Antibody substitutions against a Planctomycetota recombination and DNA repair protein

The target is a recombination and DNA repair protein from Planctomycetota: MTSESPKSPEWTEREPESDPMRTAFVAAIEALRPGEVVSYGDVAARAGYPRRHRAVGQLLGASSDALPWWRVVYNDGRLPPVNPSLQEQRLLEEGVIMKRLRVLKSPLGRFAPALQSELVDPAQDL

The starting antibody Fv, with its heavy chain (HC) and light chain (LC) each numbered sequentially, is: VH: QVQLVQSGAEVKKPGASVKVSCKASGYRFRYSPIHWVRQAPGQGLEWMGRIRTDNGKTKYAPRLQDRVTMTRDTSTSTVYMELSSLRSEDTAVYYCARHEERHDRFYWGQGTTVTVSS VL: DVVMTQSPLSLPVTLGQPASISCKSSQSLVHKDGNNYLHWFQQRPGQSPRRLIYKASNRDSGVPDRFSGSGSGTDFTLKISRVEAEDVGVYYCMQDLQFPYTFGQGTRLEIK

In silico complex, binder last:
Amino acid sequence: MTSESPKSPEWTEREPESDPMRTAFVAAIEALRPGEVVSYGDVAARAGYPRRHRAVGQLLGASSDALPWWRVVYNDGRLPPVNPSLQEQRLLEEGVIMKRLRVLKSPLGRFAPALQSELVDPAQDL
Amino acid sequence: QVQLVQSGAEVKKPGASVKVSCKASGYRFRYSPIHWVRQAPGQGLEWMGRIRTDNGKTKYAPRLQDRVTMTRDTSTSTVYMELSSLRSEDTAVYYCARHEERHDRFYWGQGTTVTVSS
Amino acid sequence: DVVMTQSPLSLPVTLGQPASISCKSSQSLVHKDGNNYLHWFQQRPGQSPRRLIYKASNRDSGVPDRFSGSGSGTDFTLKISRVEAEDVGVYYCMQDLQFPYTFGQGTRLEIK
């Protein structure tokens, strides 16, 4: 037996343009509202693929501006290192409270108070 | 492929207005701001302002803010820059530029020459 | 407004030799995130501007490695290690730390 771990399964078979996982990720991200901040894992879970958070990151990395990408952060609130200063600026404009490129509190989503997330009308800022 | 195609050259008299269009293709128009930069003959670049295409919010250079208006039409993937009360010093090439923010990239239109003369 | 001052304004260079362009800002360009919000653009004759370097030292996609940027605070430098004929044009520094965004006057690079 070799001493290496088995290589991860290659899920490299190409999917057609109607890939249901990709479609679900796009829908979950596009549904995010101003001030709603979630993690990559939250997107994956909302889309029905709760262990596929790396695939969410791959989607956002490949799809440059089709989505409200700035509303997706790491699970502890850190901003990914792609363009964190612009991401922070966008989040601050949406009422998100930040410290040193980390989300502390947001009106909606993972960093919201539980009571506030149930009482906020998400459409008011649209 | 990302393309920004601007409207054609314009000749205007002092006191008139000009409206330059910038039609975007090859990407989803919403979520990338469009900037406008101009360049007078033999001179450097001047940033005029930008418009966020997702919400239409603008920022203008203070020197121009009382004469410039930027708008967008999401149905045609087009932004417009209108400059009023034209003066001879407004003679320039006007560029639109898409700022793809996540990867911090810029894509430029071909430029529109506006000549202001009597 | 943040004033961006370039030197030299005209830079004749022999093919294959290095070139260096200075840009000085009237205020520090360091953001609280530690980055310098200073960028370098190239404009070849008859073309739209193209960004070469962002945040002082990062090469944009497709930019040859003979281009490099350095500096911090108020003093920045663009270097071309070996000038090629395609490098002819005008080079601008630009800041986007503070509204309004401003460019340097430009440096015209020519082959002598």

All structures here are predicted, and every effect on binding is computed from them rather than measured.

What happens when E to M at HC position 101 is combined with H to Q at LC position 31? The pair underperforms the starting design in silico and is dropped. It removes a negative charge from CDR-H3 and a ring from CDR-L1, but neither design has a reliable placement on the target, so contacts cannot say which change matters.

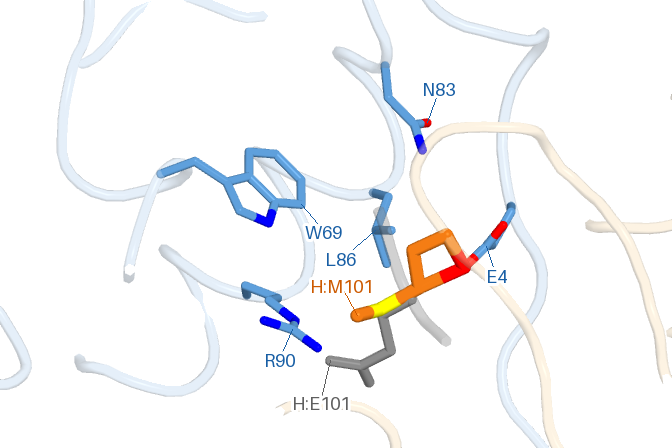
E to M at HC position 101 is shown with target E4, W69, N83, L86 and R90, with the old side chain gray, the new one orange and target residues blue. Throughout, dashed lines are the polar contacts of just the one model drawn; the text goes by what most predictions agree on, which may be fewer bonds.

How does E to Y at HC position 101 fare alone? It is a predicted loss against the start. The binding mode is still uncertain, though two uncharged replacements with the same outcome suggest that the acid here may be useful.

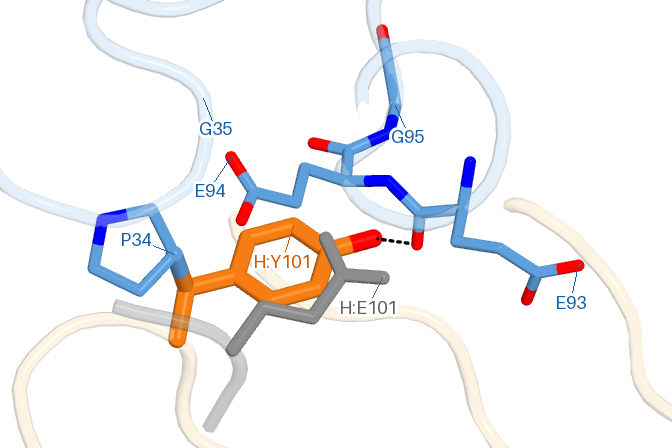
E to Y at HC position 101 is shown with target P34, G35, E93 and E94, the old binder overlaid on the new pose.

What does R to Q at HC position 98 do? This substitution is expected to reduce affinity, so the start remains the best design so far. Glutamine can hydrogen bond but lacks arginine's charge, and without a trustworthy pose no lost partner can be identified.

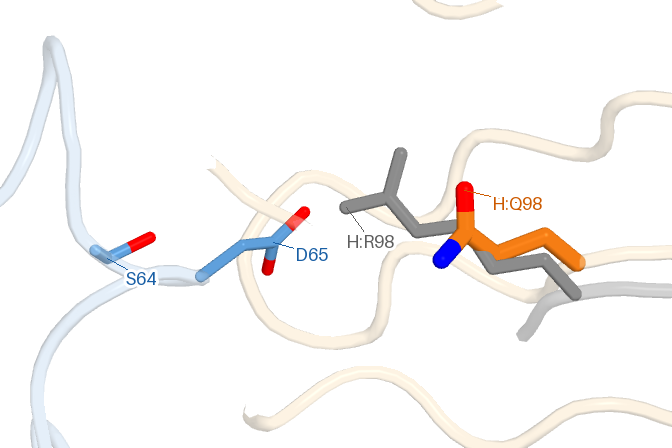
R to Q at HC position 98 is shown with target S64 and D65.

How does H to D at HC position 103 compare? It is expected to hurt and is set aside. It adds another acid to a CDR-H3 that already has several, but the modelled complexes are too uncertain to supply a reason.

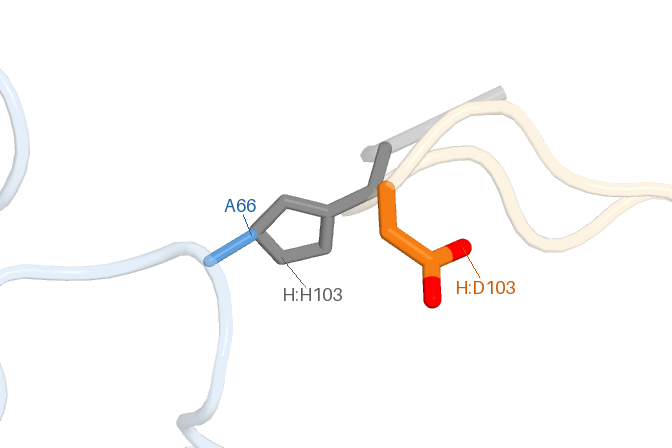
H to D at HC position 103 is shown with target A66, the old binder overlaid on the new pose.

What follows from D to E at HC position 54 together with Y to R at LC position 37? The pair is expected to enhance affinity greatly, and both substitutions enter the best design so far. The antibody now takes a well-defined position, where HC E54 in CDR-H2 forms a salt bridge with target R90 and LC R37 in CDR-L1 hydrogen bonds to target S85.

Glutamate carries the same charge as aspartate one carbon farther out, while arginine offers hydrogen bond donors on a long, flexible arm. Either could help reach a polar partner, and this round cannot divide the credit.

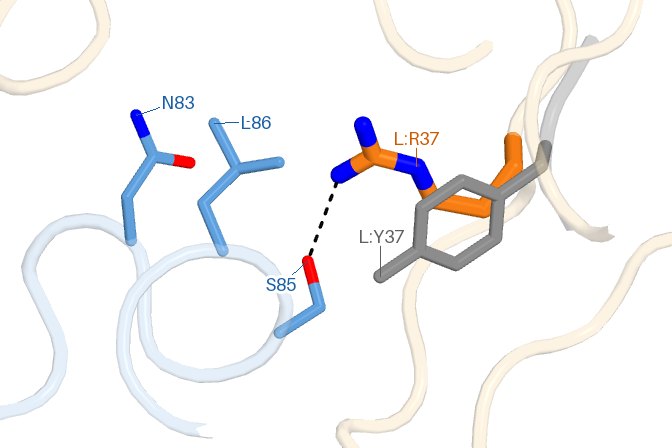
Y to R at LC position 37 is shown with target N83, S85 and L86.

Does F to L at LC position 99 make a difference? Predicted binding is about the same, and phenylalanine stays. Its ring in CDR-L3 only grazes target Q89, and the smaller leucine has no consistent contact. The hydrogen bond from HC R52 to target Q89 also disappears, which suggests that neither interaction is decisive here.

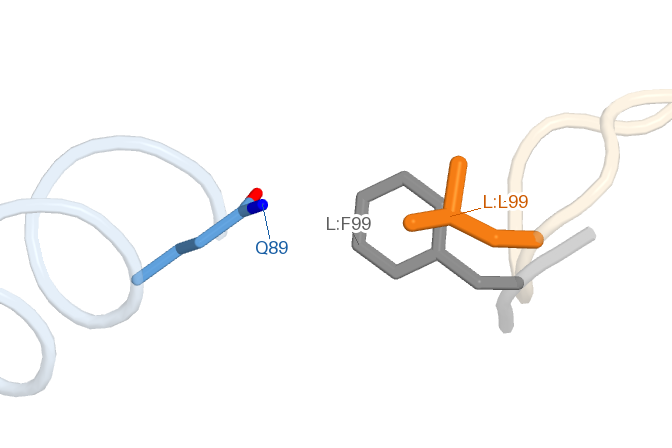
F to L at LC position 99 is shown with target Q89.

What is the effect of Y to N at HC position 27? The variant underperforms in silico and is not kept. Tyrosine brushes target D65, and asparagine makes similarly light contact with target A66. However, the antibody moves: HC R52 loses its hydrogen bond to target Q89 and its packing against target R90, while LC H31 comes away from target S85. The aromatic ring may therefore matter mainly as a support for the shape of CDR-H1.

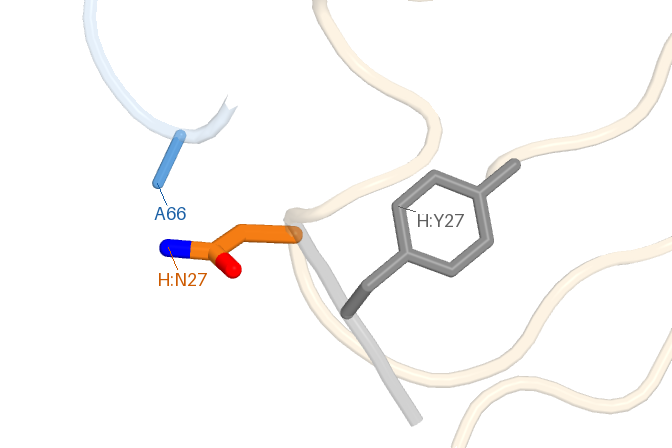
Y to N at HC position 27 is shown with target A66, the old binder overlaid on the new pose.

What if H to D at HC position 99 accompanies R to K at HC position 102? The result is a large predicted loss, and both are discarded. Beforehand, HC H99 just reaches target L86, while HC R102 hydrogen bonds to the backbone of target L60 and lies against target L60, W69 and V82. Afterward, no dependable pose remains.

Lysine keeps the charge but lacks the flat guanidinium group that lets arginine combine broad packing with hydrogen bonding. That is a plausible cause, but the new acid at HC position 99 could also be responsible.

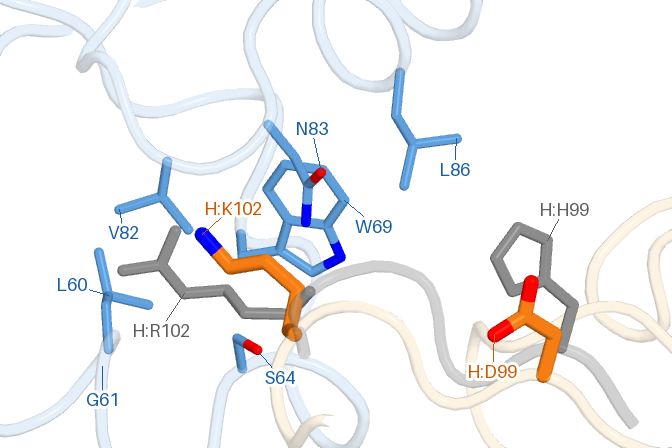
R to K at HC position 102 and H to D at HC position 99 are shown with target L60, W69, V82 and L86.

How does the design respond to D to L at LC position 33? Expected affinity is essentially unchanged, so aspartate remains. It rests against target P84, whereas leucine meets target S85 and L101 in a shifted pose. HC R30 gains packing with target A66, but HC R50 loses its salt bridge to target E93 and HC R52 its hydrogen bond to target Q89. The new packing and the lost polar contacts may roughly cancel.

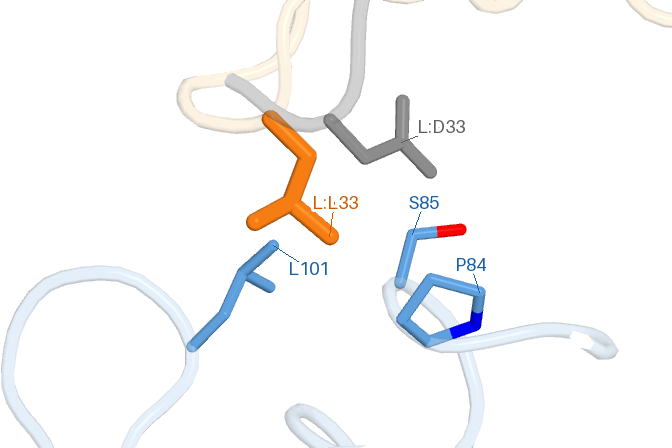
D to L at LC position 33 is shown with target P84, S85 and L101.

What comes of R to Y at HC position 28 with D to N at HC position 104? Together they are expected to hurt badly, and neither is retained. HC R28 had lain against target A66 and HC D104 had skimmed target N83, but the variant cannot be placed reliably. Those modest contacts do not explain so large an effect. Each substitution removes a charge, and their contributions cannot be separated.

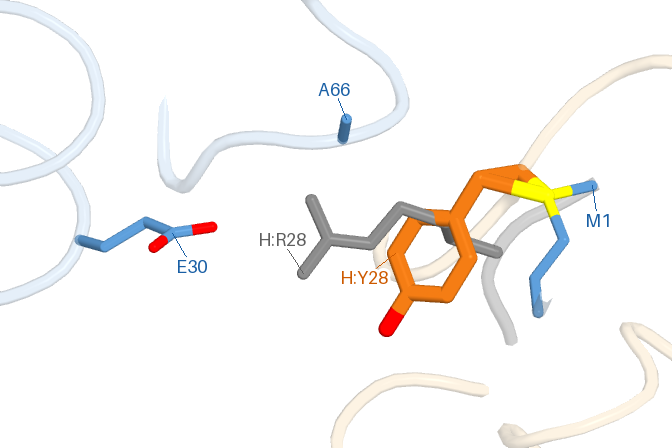
R to Y at HC position 28 is shown with target M1, E30 and A66.

Where does E to R at HC position 101 lead? It is expected to reduce affinity sharply, and glutamate is kept. In the best design so far, HC E101 forms a salt bridge with target R90, packs against target L86 and hydrogen bonds through its backbone to target N83. With arginine, the pose becomes uncertain. A positive charge facing target R90 probably turns attraction into repulsion, and a need for the acid also fits the earlier methionine and tyrosine results.

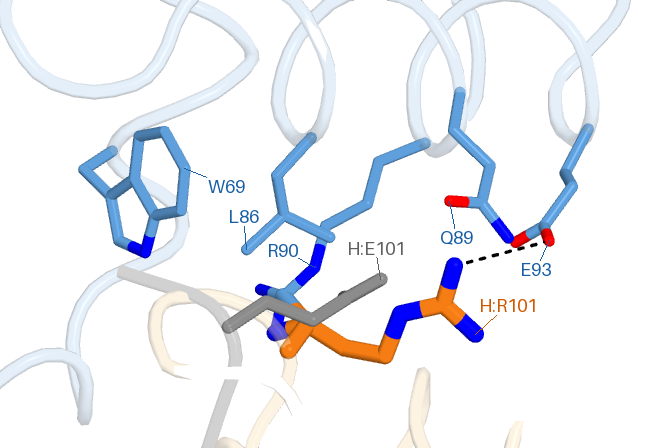
E to R at HC position 101 is shown with target W69, L86, Q89, R90 and E93.

What does H to L at HC position 103 change? The two designs perform about equally in silico, and histidine stays. It hydrogen bonds to the backbone of target G61, while leucine, whose side chain cannot form such a bond, only brushes target G61 and S63. The salt bridge from HC R30 to target E30 and the hydrogen bond from HC S32 to target D65 also go. The contacts do not explain why this costs so little.

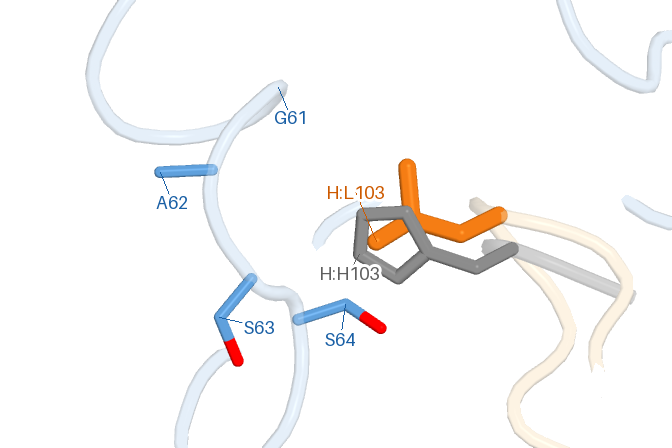
H to L at HC position 103 is shown with target G61, A62, S63 and S64.

How does H to Y at LC position 31 turn out? It is a predicted gain and joins the best design so far. Histidine packs against target S85 alone. Tyrosine spreads across target P84, S85 and L101, and hydrogen bonds to target E88 and the backbone of target P84. Its larger ring and terminal hydroxyl appear well suited to this mixed nonpolar and polar patch.

Elsewhere, LC R37 gains packing with target S85 and HC R28 a hydrogen bond to the backbone of target A66, while HC R30 gives up its salt bridge to target E30.

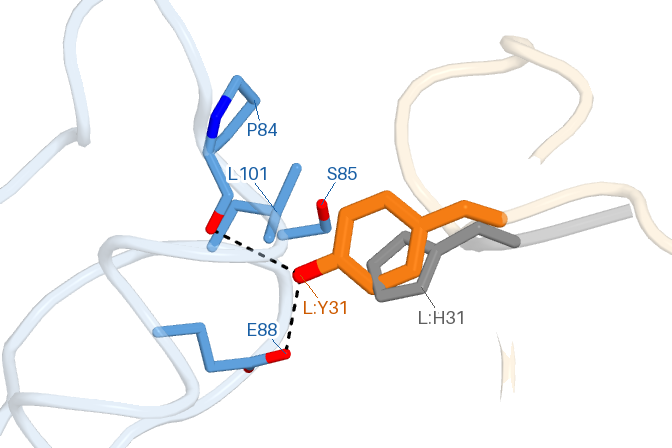
H to Y at LC position 31 is shown with target P84, S85, E88 and L101.

What happens with P to F at HC position 33? The variant underperforms by a wide margin in silico, so proline remains. Proline lightly touches target R90, whereas phenylalanine finds no stable partner and the antibody shifts. HC R28 loses its hold on target A66, and HC Y31 loses its backbone hydrogen bond to target R90.

New backbone hydrogen bonds from HC R30 and HC Y31 to target D65, and packing of HC R102 against target S64, apparently do not compensate. Proline may hold CDR-H1 in a useful shape, or the bulky ring may simply not fit.

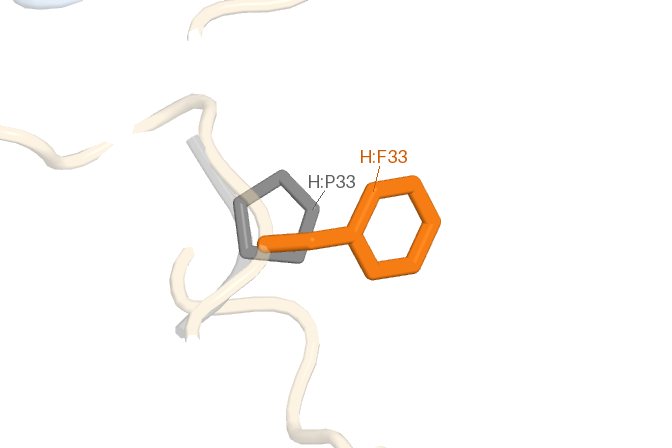
P to F at HC position 33 is shown with the old binder overlaid on the new pose and no target residue near enough to draw.

What is the result of E to D at HC position 54? This is a large predicted loss, and glutamate is retained. Aspartate still forms the salt bridge with target R90 and adds packing against target W70, while HC R52 gains a salt bridge to target E94. Yet HC R52 loses its hydrogen bond to target Q89, and LC Y31 loses both its packing and its hydrogen bond at target P84.

The shorter acid may reach target R90 only at the expense of the fit elsewhere. Because this round reverses one half of the earlier pair, it shows that HC E54 matters to the prediction in its own right, while leaving the contribution of LC R37 open.

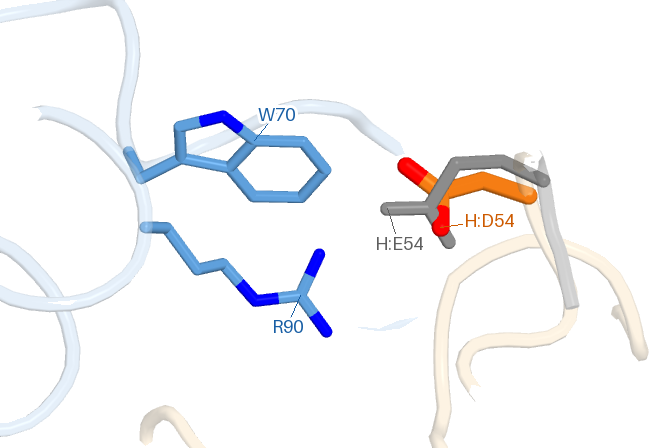
E to D at HC position 54 is shown with target W70 and R90.

How does H to R at HC position 99 fare? It outperforms the best design so far in silico and is carried forward. Histidine now packs against target L86, which arginine only grazes. HC S32 gains a backbone hydrogen bond to target D65, while HC R28 loses its salt bridge to target E30 and its contacts with target A66. These changes do not clearly explain the gain. A positive charge might steady the acid-rich CDR-H3, an idea consistent with the earlier loss for the pair containing aspartate here.

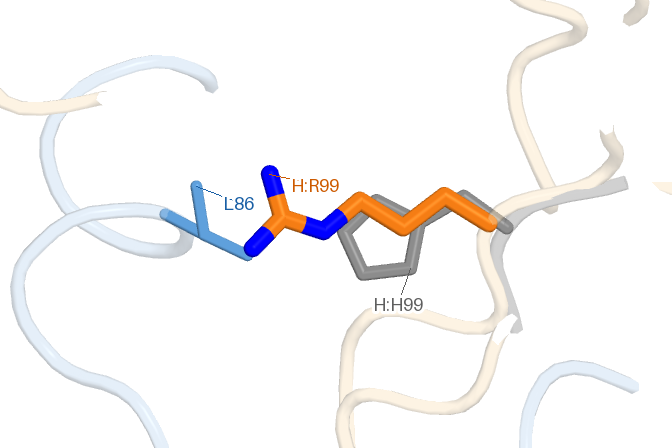
H to R at HC position 99 is shown with target L86.

The best design overall carries HC E54, HC R99, LC Y31 and LC R37, has a confidently modelled interface and is predicted to bind far better than the start: VH: QVQLVQSGAEVKKPGASVKVSCKASGYRFRYSPIHWVRQAPGQGLEWMGRIRTENGKTKYAPRLQDRVTMTRDTSTSTVYMELSSLRSEDTAVYYCARREERHDRFYWGQGTTVTVSS VL: DVVMTQSPLSLPVTLGQPASISCKSSQSLVYKDGNNRLHWFQQRPGQSPRRLIYKASNRDSGVPDRFSGSGSGTDFTLKISRVEAEDVGVYYCMQDLQFPYTFGQGTRLEIK

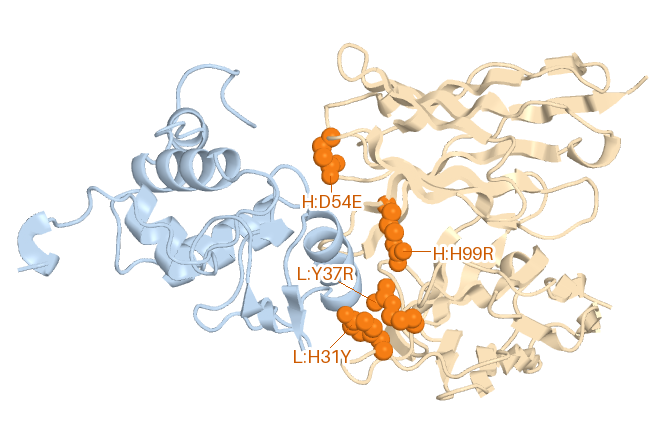
The whole final complex is shown with the target pale blue, the binder pale orange and side chains that differ from the start as orange spheres.

Against this target, the predictions favor glutamates at HC positions 54 and 101, both paired with R90 on a target helix. Length appears to matter at the first and negative charge at the second. They also favor tyrosine at LC position 31, covering target P84, S85 and L101 and hydrogen bonding to target E88. Nearby, LC R37 hydrogen bonds to target N83 and S85, and LC K32 pairs with target E88, though neither is tested alone.

The rest of the modelled interface favors arginines opposite acids, with HC R50 and R52 at target E93 and HC R98 at target D65. Broad side chains supply packing: HC Y31 lies along the target loop from D65 to P68 and against W70, and HC R102 covers target L60, W69 and V82.

Leucine is tolerated without predicted benefit at LC positions 33 and 99 and HC position 103. The predictions argue against shortening HC E54, removing or reversing the charge of HC E101, neutralizing HC R98 and placing aspartate at HC position 103. They also favor keeping HC Y27 and P33, which hardly contact the target but seem to position the residues that do.